# Tuning a minibinder against a Blattabacterium protein

Our target was a putative translation initiation inhibitor from Blattabacterium.

Target sequence: MKPKTFSIKKISSFGPYSTCVLIENFLFISGQIAVDPDTGKLVDETIEMETERVMKNLQIILSEIGIDFQHVIKSSLFVRNMEDLSKINYSYSKFFPREYYPARETIQVSGLPKNANIEISLIAYKKN

Starting minibinder: NVIDVDDVEATFERMQRRYYAAKSGKDPDNTYFAAMSPEAFAALQRELRRLIAELRAMEAAQQ

The two are predicted to dock like this:
């Protein structure tokens, strides 16, 4: 079996990385920040809106590869300010049914691309 | 939960067997694993082992 990489029509990689890599049944999804795919601008007026944009970008990627948030087994959140966590959780949780939350880690970082306040990467699993 | 952790673990075990078969030349169709450095594969193994342990802990907490 040969790993498969994915090009996502609306979410382009602009660096030396793939948006999604499939190894066996594991799908590794590159971290997303809140760049609006239509405008190219970071959505950062509030952390709730910024988080929602990240989740929508992830949703676009998941949809393009034929899965949804219930296939996600791990989410990794990288945040500039841990004080934002309750607001982040508010927007984040809307994309999951309550009984389908993946394993999660949250790490405060000193910097993110484009001076973003949150980045999220995912690992998903799909049995065929 | 939707995810069967036994199945995830079985897939991980199979992936490891396929990696070593590719490195030894016993699986010539798996050129990606044959080209993957031992260091890169070890990093993947650590990540997936940690993840499976997390999934098992969540499973135990939900009974």
């Amino acid at each position: 079996m040969k790993p498969k990489t994915f090009s996502i029509k609306k979410i382009s990689s602009f660096g030396p990385y793939s948006t999604c890599v499939l190894i066996e049944n594991f799908l590794f999804i590159s971290g997303q920040i809140a760049v609006d795919p239509d405008t190219g601008k970071l959505v950062d007026e509030t952390i709730e809106m910024e988080t929602e944009r990240v989740m929508k970008n992830l949703q676009i990627i998941l949809s393009e590869i034929g899965i949804d948030f219930q296939h996600v087994i791990k989410s990794s959140l990288f945040v500039r300010n841990m004080e934002d966590l309750s607001k982040i959780n508010y927007s984040y949780s809307k994309f999951f049914p309550r009984e389908y939350y993946p394993a999660r880690e949250t790490i405060q970082v000193s910097g993110l691309p484009k001076n973003a306040n949150i980045e999220i990467s995912l690992i998903a699993y799909k049995k065929n | 939960n939707v995810i069967d952790v036994d199945d995830v673990e079985a897939t991980f075990e199979r992936m490891q067997r396929r990696y070593y078969a590719a490195k030894s030349g016993k699986d010539p169709d798996n050129t990606y694993f044959a080209a993957m450095s031992p260091e890169a594969f070890a990093a993947l193994q650590r990540e997936l082992r940690r993840l499976i342990a997390e999934l098992r802990a969540m499973e135990a907490a939900q009974q």

Every structure and every change in binding was predicted, not measured.

## 1. D29→E and A40→E

With D29→E and A40→E introduced into the binder, binding was predicted to stay about the same. Position 29 sat in a loop and position 40 in helix 3. Neither held a steady contact with the target before or after, which probably explains the indifference. The starting design remained the current lead.

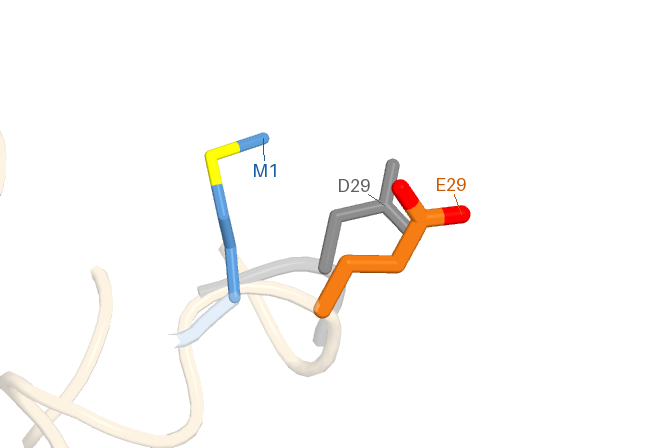
D29→E with target M1, showing the old side chain in gray, the new one in orange and the target in blue. Dashes in these pictures mark polar contacts in a single prediction; the text goes by what most predictions agree on, which may be fewer bonds.

## 2. D7→L and F12→G

Following D7→L and F12→G, predicted binding was far weaker. In helix 1, D7 had formed a salt bridge with target K127 and a hydrogen bond with target Y125, while F12 had grazed target F26. Leucine has no charge, and glycine tends to loosen helices. Either could have hurt, but the variant could not be placed reliably on the target.

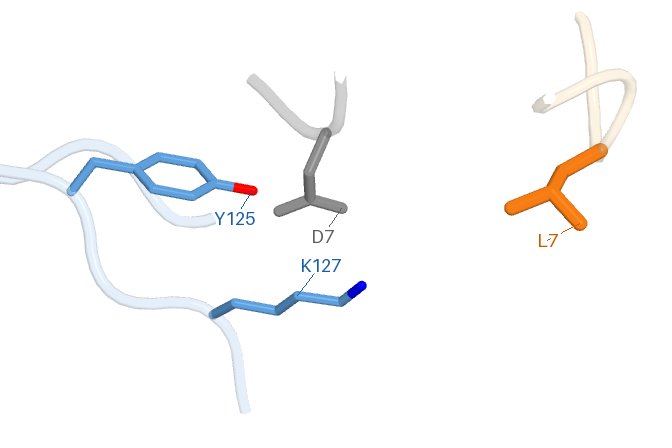
D7→L, overlaid on the earlier design's pose, with target Y125 and K127.

## 3. R14→K and L55→M

The variant with R14→K and L55→M was predicted to preserve affinity. Position 14 in helix 1 stayed positive and peripheral, brushing target E24 instead of N25. In helix 3, methionine rested against target I73 just as leucine had, apparently one greasy side chain standing in for another. Neither mutation was kept.

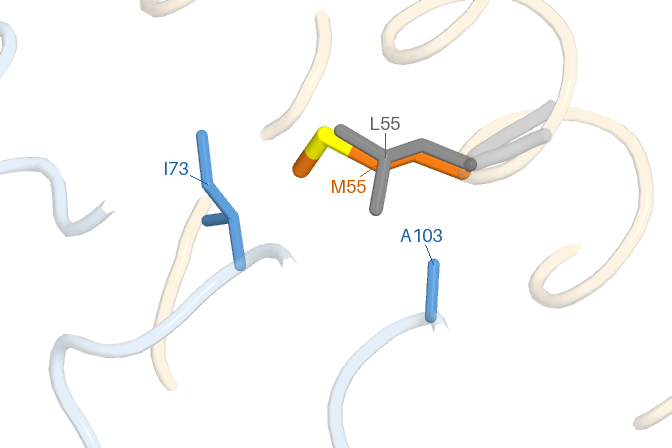
L55→M with target I73 and A103.

## 4. R14→K and L51→A

The R14→K, L51→A variant's computed affinity was maintained. In helix 3, L51 had lain against target I73, K74 and I123, whereas alanine reached only K74. The binder's K14 had no steady partner, and its F12 settled onto target F26. So the leucine's bulk seemed dispensable, although the current lead stayed unchanged.

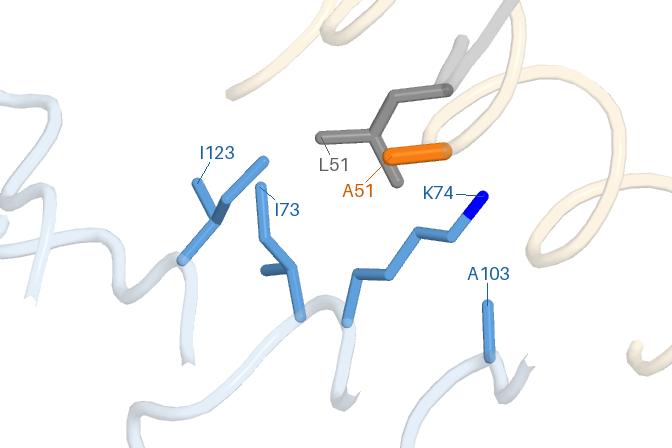
L51→A with target I73, K74, A103 and I123.

## 5. V2→H, D7→E, T11→Y and M58→I

When V2→H, D7→E, T11→Y and M58→I went in together, modelled binding weakened sharply. No trustworthy arrangement of the complex emerged, leaving us only the old contacts. T11 had nestled against target N25, F26 and Y125, where tyrosine may not fit. The mutations could equally have disturbed D7's salt bridge to target K127 or M58's contact with target A103.

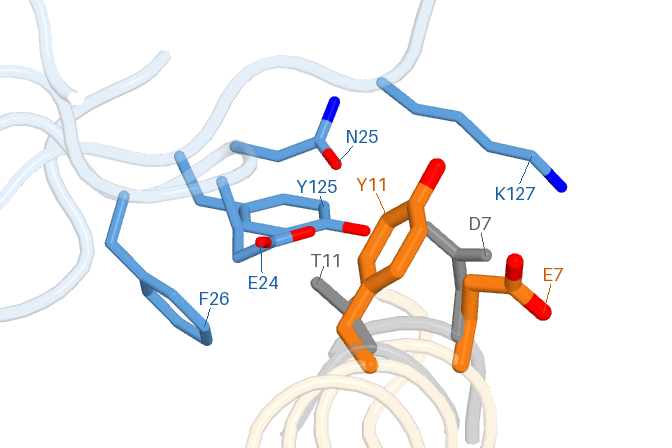
T11→Y and D7→E, overlaid on the earlier design's pose, with target E24, N25, F26, Y125 and K127.

## 6. T11→H, Y32→I, L51→I and L55→F

After T11→H, Y32→I, L51→I and L55→F, the binder was expected to bind more weakly. Its placement was again uncertain. Another ring had replaced the threonine that hydrogen-bonded to target Y125, so crowding was plausible. But Y32 had touched target P3, and both leucines had touched target I73, so we cannot single out a cause.

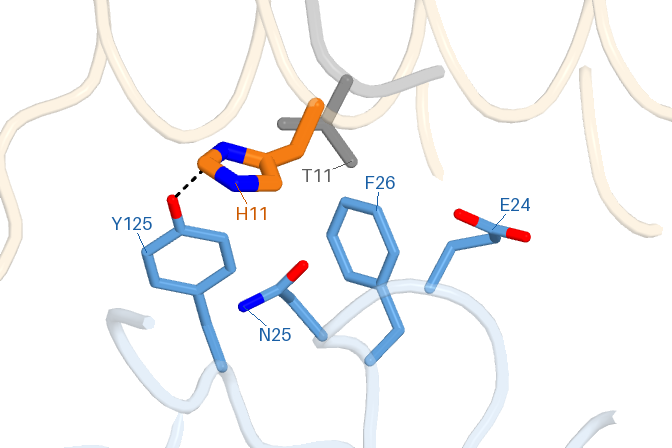
T11→H with target E24, N25, F26 and Y125.

## 7. T11→S and R50→E

The pairing of T11→S and R50→E was predicted to enhance affinity greatly. Serine, which lacks threonine's methyl group, kept the hydrogen bond to target Y125 and added one to target N25. Nearby, the binder's R14 gained a salt bridge to target E24 and a hydrogen bond to target N25, and F12 met target F26. Against that, D7 lost its hydrogen bond to target Y125, and L44 left target I23.

Perhaps the smaller side chain let helix 1 seat better. Yet R50→E also reversed a charge on helix 3, and may have contributed even without a steady contact. This design became the current lead.

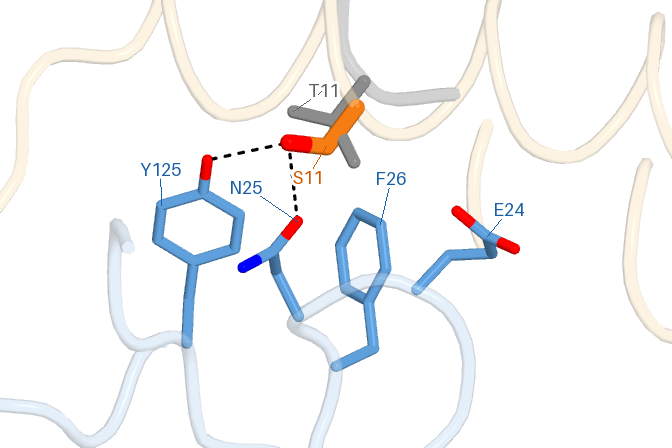
T11→S with target E24, N25, F26 and Y125.

## 8. R18→S, K23→Q, E47→Q and L51→A

For the variant carrying R18→S, K23→Q, E47→Q and L51→A, predicted affinity increased. In helix 3, Q47 stayed against target I123 and gained hydrogen bonds to target S76 and E105. An amide can donate hydrogen bonds where a carboxylate cannot, which likely suited that acidic neighbor. A51 touched target I73, and R46 paired with target E105, though close to the positive target K74.

In helix 1, R18→S gave up a salt bridge to target E24, while position 23 remained out of contact. Credit belonged to the set, and all four mutations passed into the current lead.

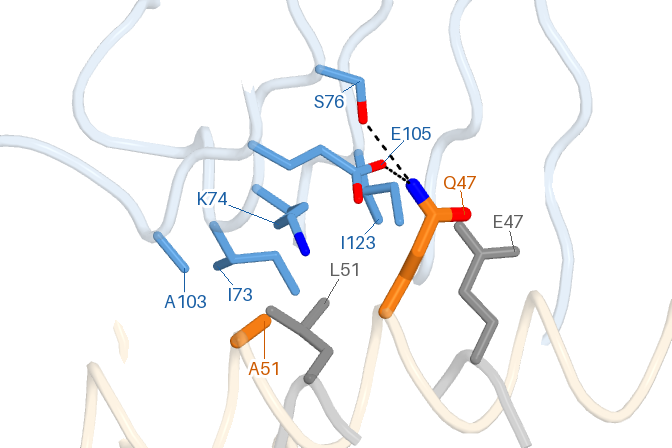
L51→A and E47→Q with target I73, K74, S76, A103, E105 and I123.

## 9. F12→M and E50→K

Once F12→M and E50→K were introduced, predicted binding fell steeply. In the current lead, E50 had by now formed a salt bridge with target K74, despite lying near target E105. Lysine put positive beside positive instead, and the binder's R46 lost its bridge to target E105. Methionine still touched target F26, making repulsion the likelier explanation, though losing the aromatic ring may also have mattered.

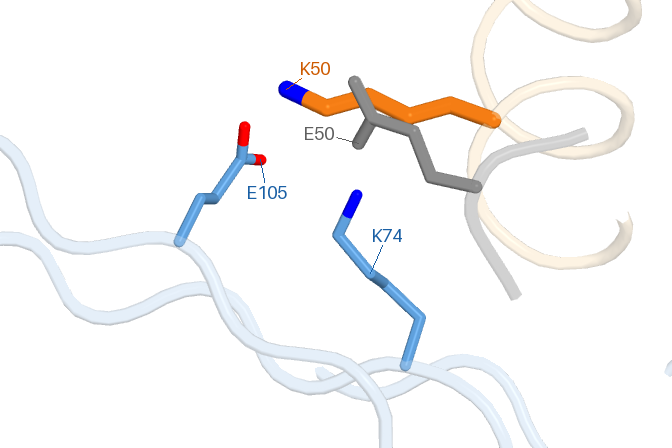
E50→K with target K74 and E105.

## 10. N30→Q and L48→Y

Following N30→Q and L48→Y, the binder was modelled as binding far more weakly. L48 in helix 3 had fitted against target F26 and I123, but tyrosine found no steady contact, perhaps being too large or too polar for that hydrophobic patch. In the loop, Q30 gained a hydrogen bond to the backbone of target M1 and leaned on target P3. Notice that new contacts did not guarantee a better design.

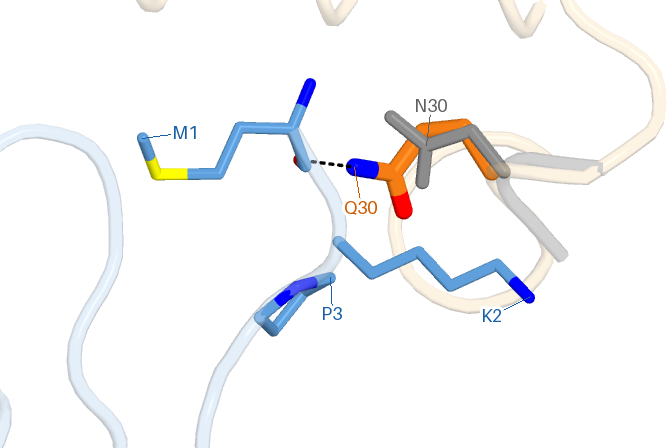
N30→Q with target M1, K2 and P3.

## 11. I3→V and E54→N

The combination of I3→V and E54→N was computed to enhance affinity. In the binder's opening loop, valine kept the contact with target H71 and added target Y125. In helix 3, asparagine stayed against target A103 and hydrogen-bonded to the backbone of target Y101, a job that suits a short, neutral amide. Either gain could have helped, and both mutations joined the current lead.

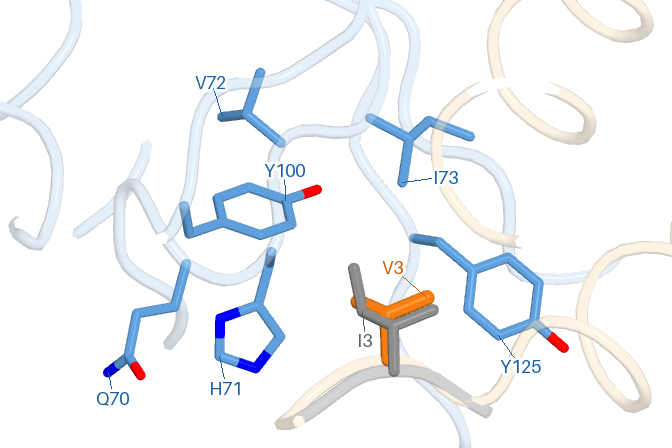
I3→V with target Q70, H71, V72, I73, Y100 and Y125.

## 12. D29→E and Y32→F

The D29→E, Y32→F variant's predicted affinity held level. The longer E29 reached target K2 to form a salt bridge. In helix 2, phenylalanine kept target P3 and I23 but lost V21. These effects may have been small or may have cancelled, and the current lead stood.

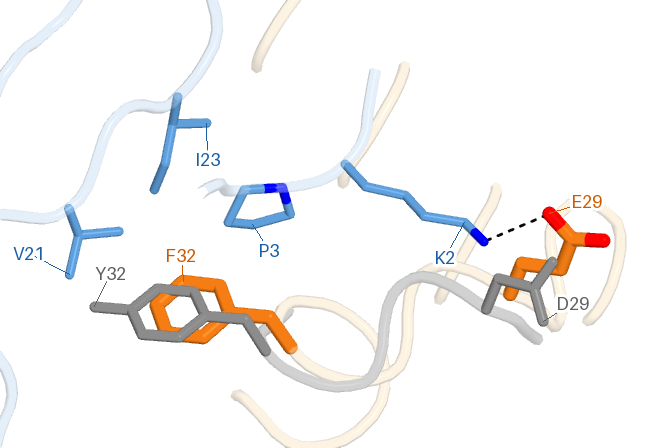
Y32→F and D29→E with target K2, P3, V21 and I23.

## 13. R46→A, Q47→E, L48→M and N54→A

With R46→A, Q47→E, L48→M and N54→A introduced into helix 3, binding was predicted to weaken. E47 gained a salt bridge to target K74, but lost the hydrogen bonds to target S76 and E105 and set a negative charge beside the latter. A54 could no longer bond to the backbone of target Y101. M48 kept leucine's partners and position 46 had no steady ones, so the lost amides were the leading suspects.

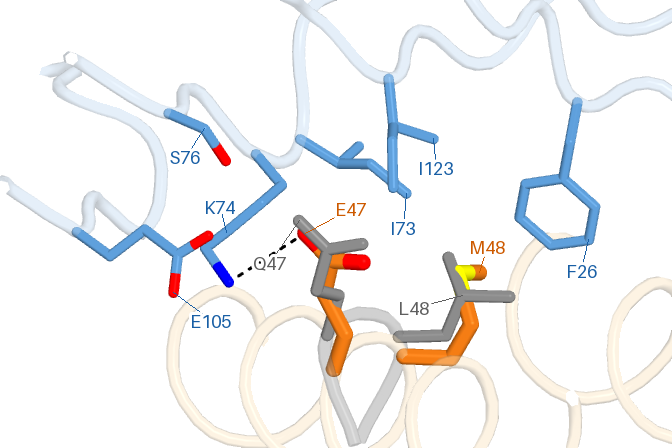
Q47→E and L48→M with target F26, I73, K74, S76, E105 and I123.

## 14. V8→W and Y32→E

After V8→W and Y32→E, computed binding was much weaker. In helix 1, tryptophan kept target Y125 but traded target F26 for I73. The binder's V2 and V3 lost contacts with target Q70, H71 and Y125, as though the large ring had pushed the loop away. Meanwhile, E32 abandoned target P3, V21 and I23, a nonpolar surface with little to offer a charge.

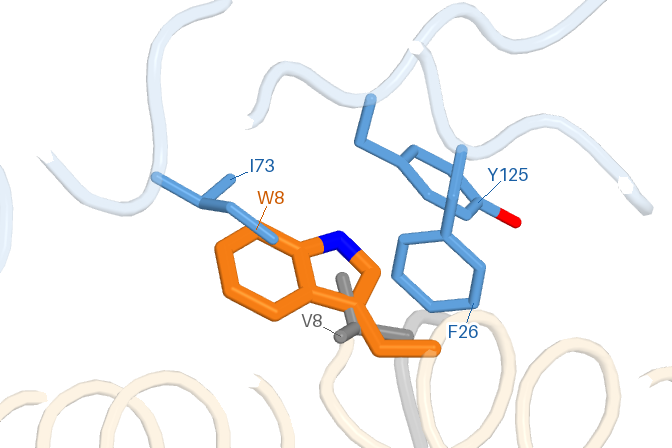
V8→W with target F26, I73 and Y125.

## 15. V3→I and M15→L

The variant with V3→I and M15→L was expected to preserve affinity. In helix 1, leucine kept target I23 and E24 and added F26 and F28. However, I3 lost target Y125, and S11 lost a hydrogen bond to the backbone of target E24. Gains and losses may have balanced, and neither mutation was carried forward.

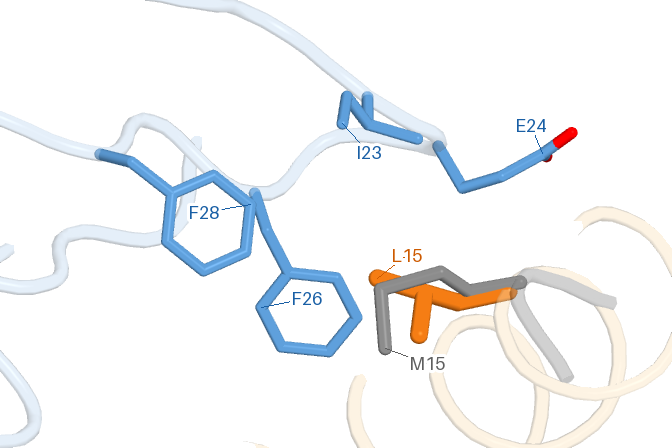
M15→L with target I23, E24, F26 and F28.

## 16. M15→L and Y32→F

The M15→L, Y32→F variant's modelled affinity was about unchanged. Leucine again reached target F26, and S11 again lost its bond to target E24, while F32 let go of target V21. Each mutation had now been tolerated in different company, without displacing the current lead.

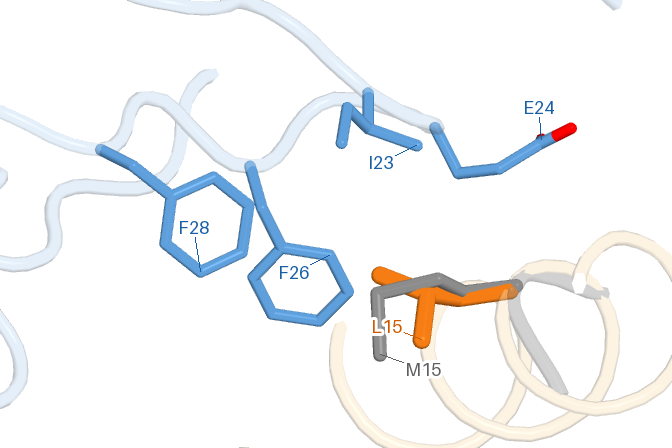
M15→L with target I23, E24, F26 and F28.

## 17. V8→I, F12→Q, R14→H and Y32→F

When V8→I, F12→Q, R14→H and Y32→F were introduced, predicted binding dropped sharply. I8 kept valine's partners, and F32 had been tolerated before. That pointed toward polar Q12, which only skimmed target F26, and H14, which exchanged the salt bridge to target E24 for a hydrogen bond. Over in helix 3, Q47 also lost its bonds to target S76 and E105, so the damage may have been widespread.

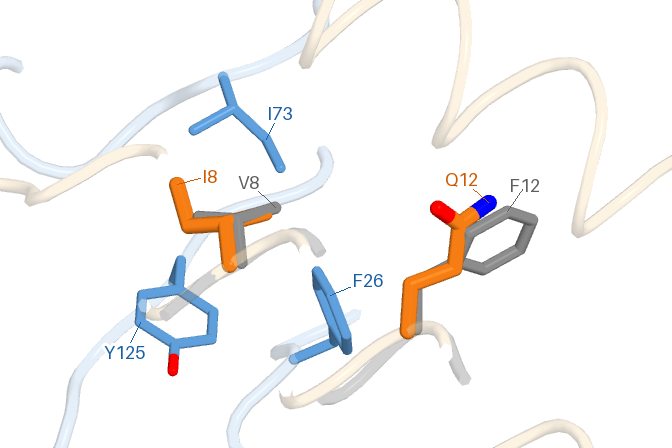
V8→I and F12→Q with target F26, I73 and Y125.

## 18. A51→L and M58→K

The A51→L, M58→K variant's predicted affinity decreased greatly. Leucine regained target K74 and I123, but Q47 lost its hydrogen bonds and Y32 left target I23. K58 exchanged methionine's contact with target Y100 for a hydrogen bond to the backbone of target Y101. Leucine and alanine had looked interchangeable in design 4, so either bulk now interfered with Q47, or the new charge was costly, or both.

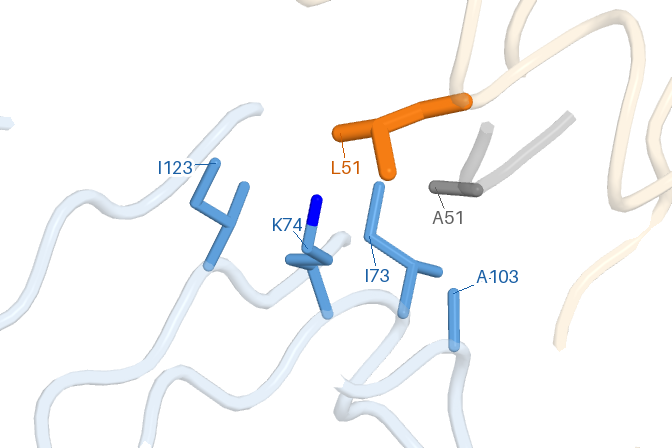
A51→L with target I73, K74, A103 and I123.

## What this target wants from a binder

The best overall was design 11, predicted to bind far better than the start, with a confidently modelled interface. It carried I3→V, T11→S, R18→S, K23→Q, E47→Q, R50→E, L51→A and E54→N.

Final sequence: NVVDVDDVEASFERMQRSYYAAQSGKDPDNTYFAAMSPEAFAALQRQLREAIANLRAMEAAQQ

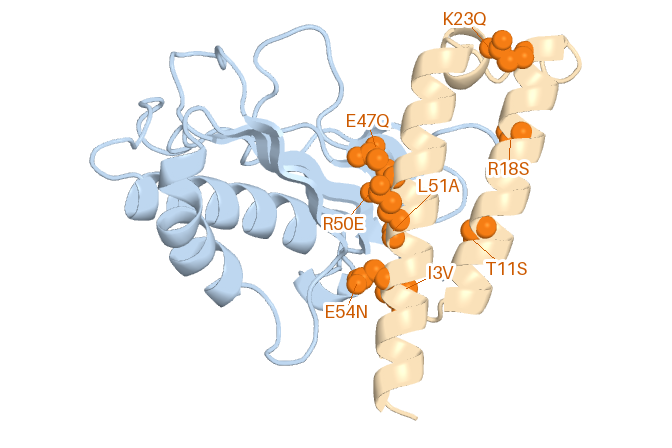
The whole final complex, with the target in pale blue, the binder in pale orange and side chains that differ from the start as orange spheres.

So what should you take away? The predictions favored a hydrophobic center, with binder V8, F12 and L48 around target F26, and A51 and L55 on target I73. Beside it, they favored methionine or leucine at binder position 15 and an aromatic ring at 32, both against target I23, along with V3 against target H71 and Y125.

Among the binder's polar positions, they favored a small hydroxyl at 11 for target Y125, acids at 7 and 50 for target K127 and K74, and arginine at 14 for target E24. Neutral amides suited 47, facing target S76 and E105, and 54, facing the backbone of target Y101.

Because mutations always came in groups, the warnings are inferences. The predictions favored avoiding large rings at binder positions 8, 11 and 48, glycine or glutamine at 12, an acid at 32, lysine at 50, and leucine at 51 together with lysine at 58.